# Mutating a nanobody against NusB

Target, the transcription antitermination protein NusB: MRKVGIKSRRKARQLALEVAYRLDLLSEEVNSTCQDVLSREECDNMCREFLTVIITSLEQHIDKIDELIKDSLVNWDFDRLSYIERAIMRIAVAELLGAADVPYKVTLSEAVELAKTYSTPSAAAFINGILDNIVEKLGIKKE

Starting nanobody (VHH): QVQLQESGGGLVQAGGSLRLSCAASGNTDNIFRMGWYRQAPGKEREFVAAISIVGSTGYADSVKGRFTISRDNAKNTVYLQMNSLKPEDTAVYYCASGYESYWGQGTQVTVSS

The site on NusB combines helical surface, including V53, S57, H61, K64 and L96 to G98, with loops around A100 and K141. The nanobody meets it with all three CDRs. Numbering runs sequentially along each chain and follows no antibody scheme.

All structures and changes in binding here are predictions, and none is measured. Each variant is built on the current lead, the best design so far, and compared with it. Mutations are always in the nanobody.

## S56→I

S56→I sharply lowers predicted affinity. In the starting design, this CDR2 serine rests against the target's V53. Isoleucine might seem a natural partner for valine, but the variant has no reliable pose. Its branched, nonpolar side chain may fit poorly so near the target's backbone.

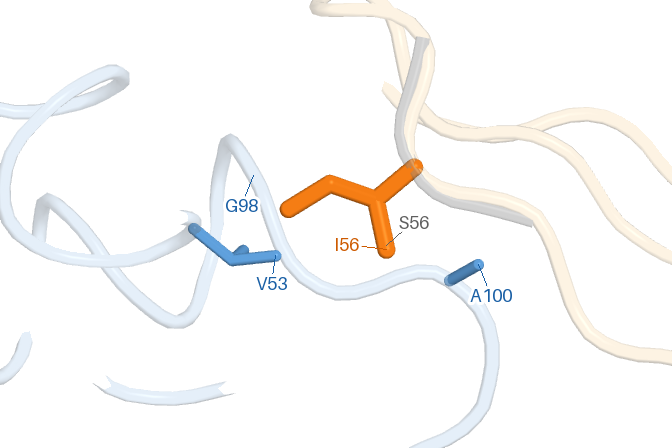
S56→I overlaid on the earlier pose near target V53, G98 and A100, with the old side chain gray, the new one orange and target residues blue. Each close-up shows one of several predicted models, with close polar atoms joined by dashes; only those that persist from model to model count as bonds in the text.

## I53→F

In terms of predicted binding, I53→F is a long step backward from the current lead. The CDR2 isoleucine lies against the target's H61, and with phenylalanine no convincing complex emerges. Both side chains are hydrophobic, so the larger, rigid ring is the likely difficulty.

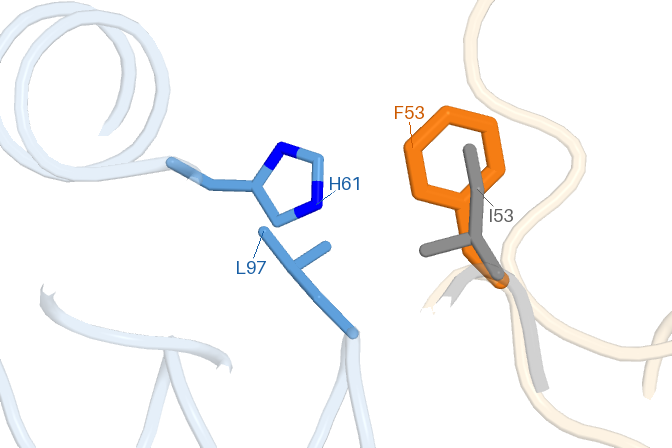
I53→F overlaid on the earlier pose beside target H61 and L97.

## S52→P

S52→P makes modelled binding much weaker. This CDR2 serine hydrogen-bonds to the backbone of target G98 and fits against G98 and A100. The proline variant cannot be placed with confidence. Proline has no hydroxyl to keep that bond, and its ring may also distort the loop.

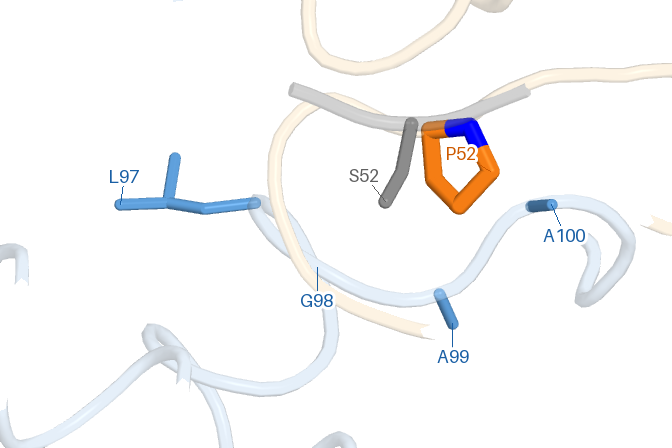
S52→P overlaid on the earlier pose, facing target L97 to A100.

## S52→E

The S52→E variant greatly reduces predicted binding, and its position on the target is uncertain. Glutamate is polar, but it is longer than serine and normally cannot donate a hydrogen bond to a backbone carbonyl. It probably makes a poor substitute against target G98, and would bring negative charge near the target's D101.

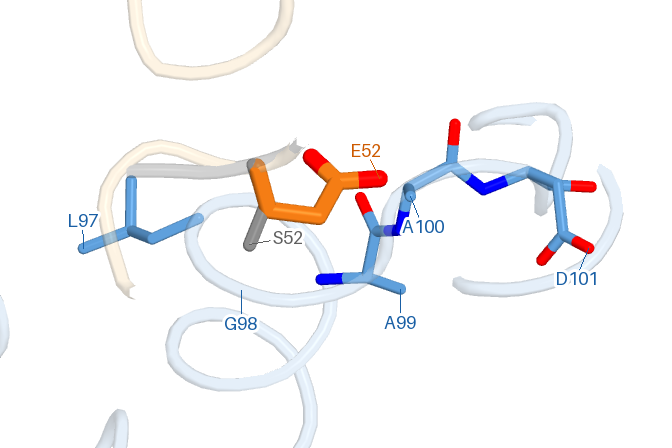
S52→E overlaid on the earlier pose, facing target L97 to D101.

## S56→N

S56→N raises predicted affinity substantially, and the variant becomes the current lead. Asparagine keeps serine's contact with target V53 and also reaches A100, touching it and hydrogen-bonding to its backbone. In CDR1, the nanobody's N30 gains contact with target L138, and its F32 with target K64.

Isoleucine is similar in size and fares badly here, which suggests that the benefit comes from a flat, polar amide able to pair with exposed backbone.

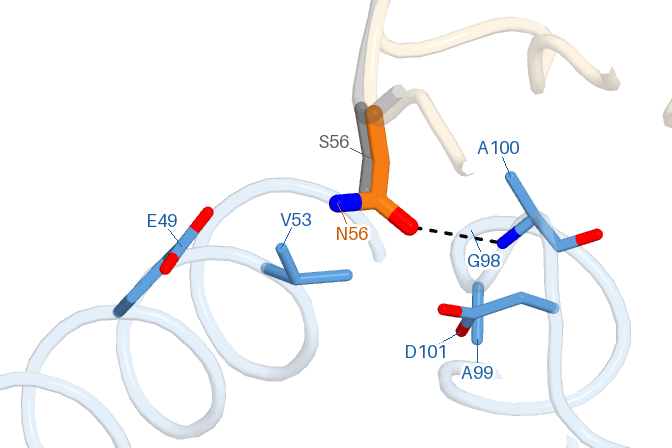
S56→N among target residues including V53, G98 and A100.

## R33→W

For computed binding, R33→W is a major setback. The CDR1 arginine hydrogen-bonds to the backbone of target A100 and V102 and lies along A100. With tryptophan, the nanobody adopts a different pose, and the new ring meets target Y21 and L25. Arginine's long reach and multiple donors probably anchor the original arrangement in a way that an indole ring cannot.

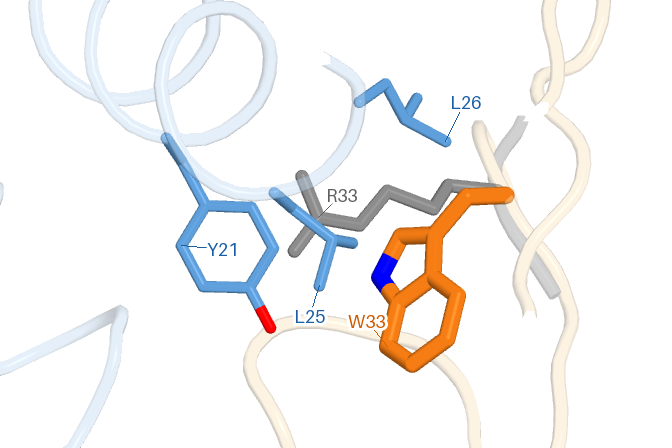
R33→W near target Y21, L25 and L26, with the earlier nanobody overlaid on the new pose.

## S52→I

S52→I makes predicted binding far weaker, leaving no dependable pose. It replaces the hydroxyl that bonds to target G98 with a branched hydrocarbon. As isoleucine is uncharged, the problem at this position seems to go beyond glutamate's charge.

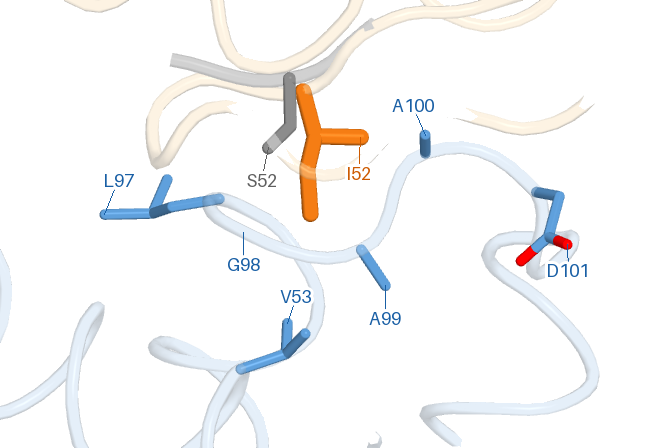
S52→I overlaid on the earlier pose near target V53 and L97 to D101.

## S52→Y

The S52→Y variant reduces modelled binding steeply and also lacks a trustworthy pose. Tyrosine has a hydroxyl, but carries it at the far end of a bulky ring. Together, the replacements at this position suggest a tight space against target G98, suited to a hydrogen-bonding group held close to the nanobody's backbone.

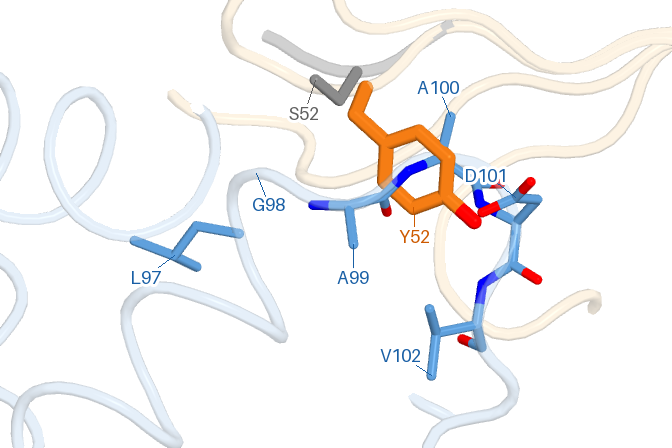
S52→Y overlaid on the earlier pose, facing target L97 to V102.

## G98→T

G98→T raises predicted affinity and is carried forward into the current lead. The nanobody's own G98, in CDR3, only grazes target G139 and I140, whereas threonine settles against both. Nearby, the nanobody's F32 gives up target K64 for L96 and I140, and its Y99 gains target P103.

Threonine plausibly fills a small gap, with a methyl group that suits the nonpolar I140. It may also steady a loop that glycine leaves flexible.

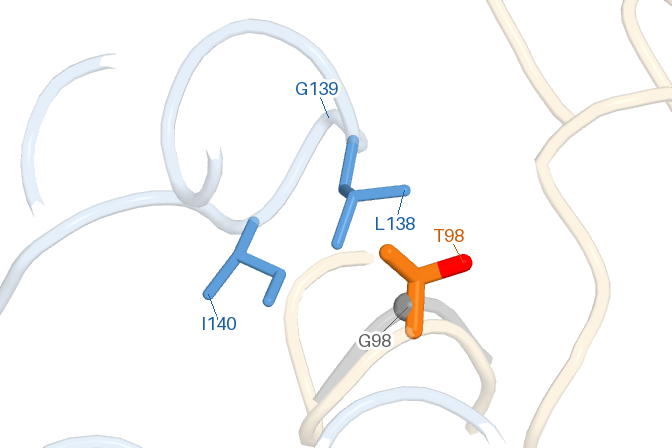
G98→T in the nanobody beside target L138, G139 and I140.

## Y102→A

In predicted binding, Y102→A falls far behind the current lead. This CDR3 tyrosine lies against the target's K141, where an aromatic ring can cover the hydrocarbon part of a lysine. Alanine removes that surface, and no well-defined complex results. The ring may support the shape of CDR3 as well as touching the target.

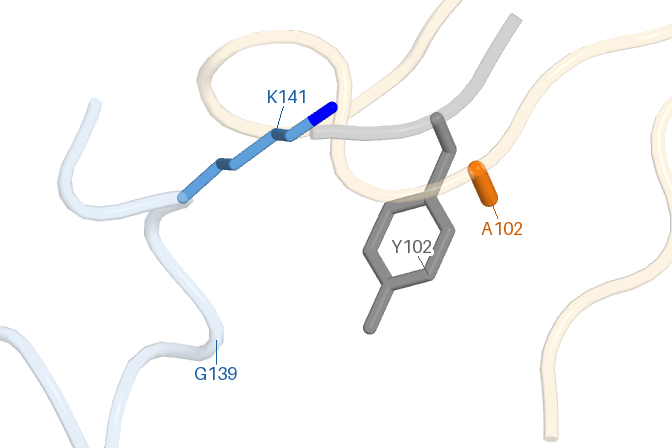
Y102→A near target G139 and K141.

## F32→Y

F32→Y makes essentially no difference to predicted binding, so the current lead keeps phenylalanine. That CDR1 ring sits among target L96, L97, L138 and I140, a hydrophobic patch. Tyrosine retains only L97, and the nanobody's Y99 loses target P103. The contacts do not explain why this costs so little, though keeping an aromatic ring may be enough.

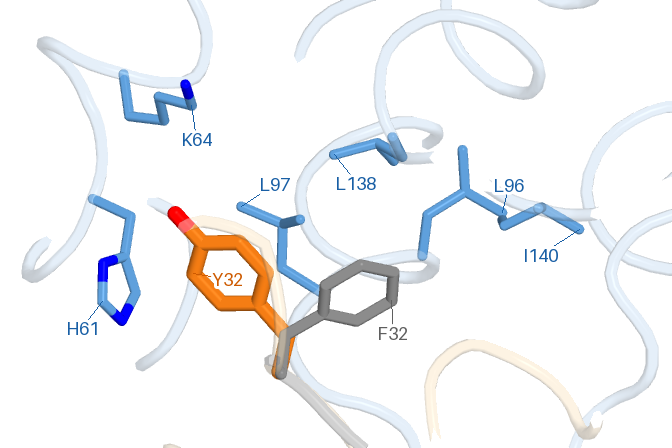
F32→Y among target residues including L96, L97, L138 and I140.

## T98→N

The T98→N variant cuts computed binding sharply. Where threonine fits against target G139 and I140, asparagine merely brushes them and L138. The nanobody's S101 gains a hydrogen bond to the backbone of target G139 but no longer rests against K141, and its N56 loses close packing with target A100.

Since even glycine is workable here, lost packing at position 98 is unlikely to be the whole cause. The polar amide may sit poorly beside the nonpolar patch and unsettle its neighbors.

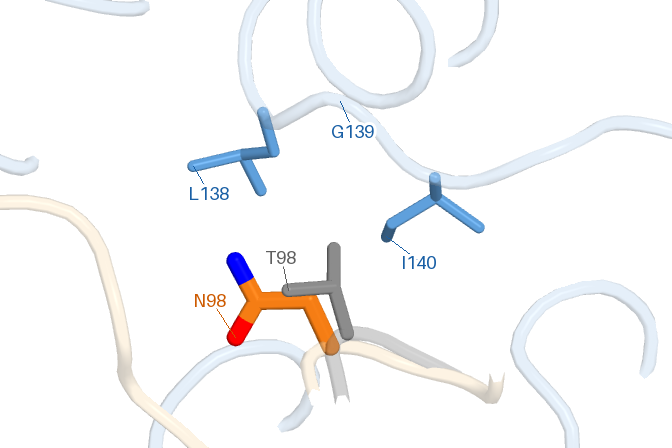
T98→N beside target L138, G139 and I140.

## S101→A

S101→A lowers predicted affinity by a wide margin. The CDR3 serine touches target K141 and hydrogen-bonds to its backbone, while alanine makes only glancing contact with K141 and G139. The nanobody's F32 also loses target L96 and I140, and its T98 loses G139. Only a hydroxyl has been removed, so that group probably helps hold this whole side of the interface in place.

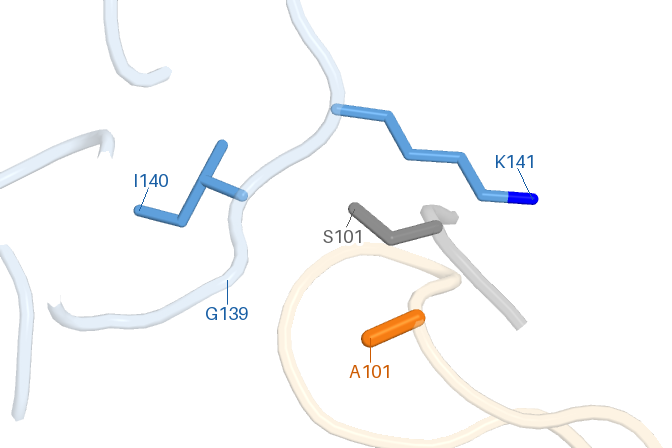
S101→A near target G139, I140 and K141.

## G58→A

In terms of predicted binding, G58→A is an improvement, and it becomes the current lead. The glycine, at the edge of CDR2, scarcely reaches target A100 and D101. Alanine's methyl group makes proper contact with D101. It likely closes a small gap, and may also stiffen the nanobody's backbone.

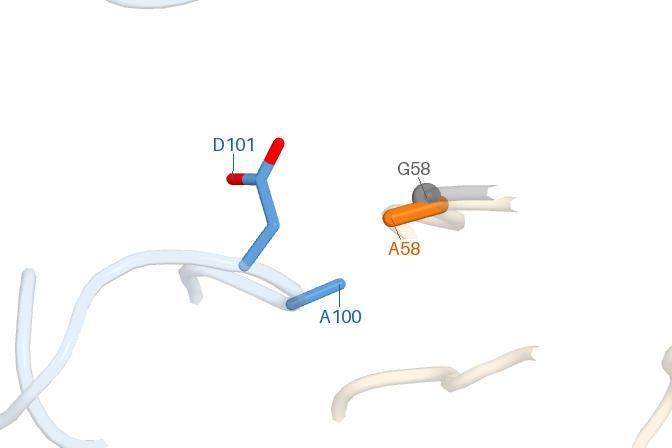
G58→A beside target A100 and D101.

## V54→L

V54→L makes modelled binding much weaker. In the current lead, this CDR2 valine nestles against target T56, S57 and G98. The leucine variant yields no credible pose. Leucine is also hydrophobic but extends farther and branches differently, so it may not fit against these small residues.

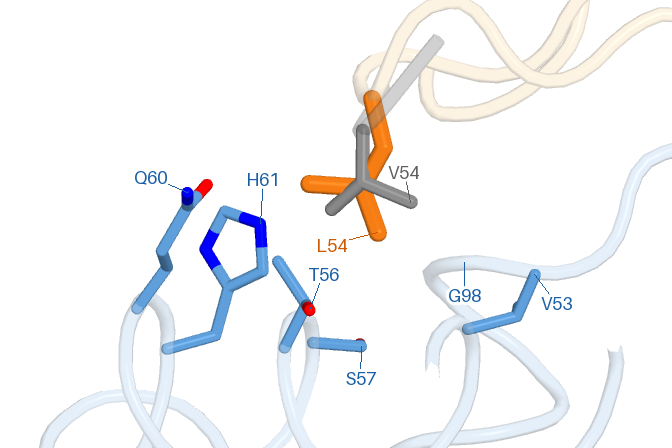
V54→L overlaid on the earlier pose near target residues including T56, S57 and G98.

## The resulting design

The best design carries S56→N + G98→T + G58→A. It has a confidently modelled interface and is predicted to bind far better than the starting nanobody.

Final sequence: QVQLQESGGGLVQAGGSLRLSCAASGNTDNIFRMGWYRQAPGKEREFVAAISIVGNTAYADSVKGRFTISRDNAKNTVYLQMNSLKPEDTAVYYCASTYESYWGQGTQVTVSS

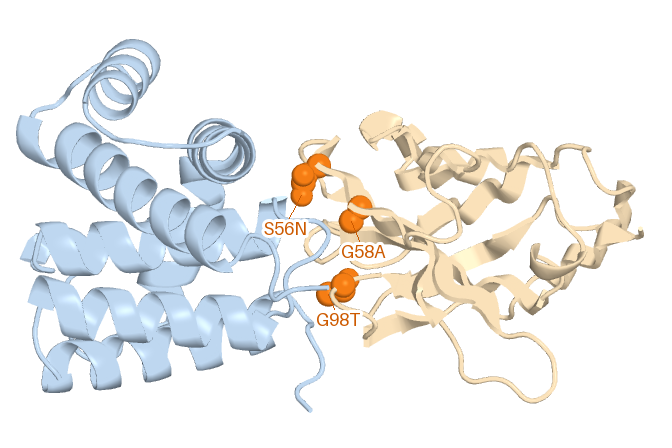
The final complex, with NusB pale blue, the nanobody pale orange and side chains that differ from the start as orange spheres.

## What NusB wants from a binder

The predictions favor polar side chains that reach the target's exposed backbone. The nanobody's R33 bonds to target A99, A100 and V102, its S52 to G98, its N56 to A100 and its S101 to K141. The apparent needs are a long donor at 33, an amide at 56 and small hydroxyl side chains at 52 and 101.

They also favor aromatic rings on the hydrophobic patch and its rim. The nanobody's F32 covers target L96, L97, L138 and I140, with tyrosine serving about equally well. Its Y102 lies along target K141 and, in the final model, bonds to the backbone of G139. Its Y99 contacts target L96, P103, Y104 and I140, but is untested by mutation.

Compact side chains are preferred elsewhere in the binder: isoleucine at 53, valine at 54, and alanine and threonine in place of the glycines at 58 and 98. The predictions argue against added bulk at 52 to 54, proline at 52, isoleucine at 56, tryptophan at 33, asparagine at 98, and trimming 101 or 102 to alanine.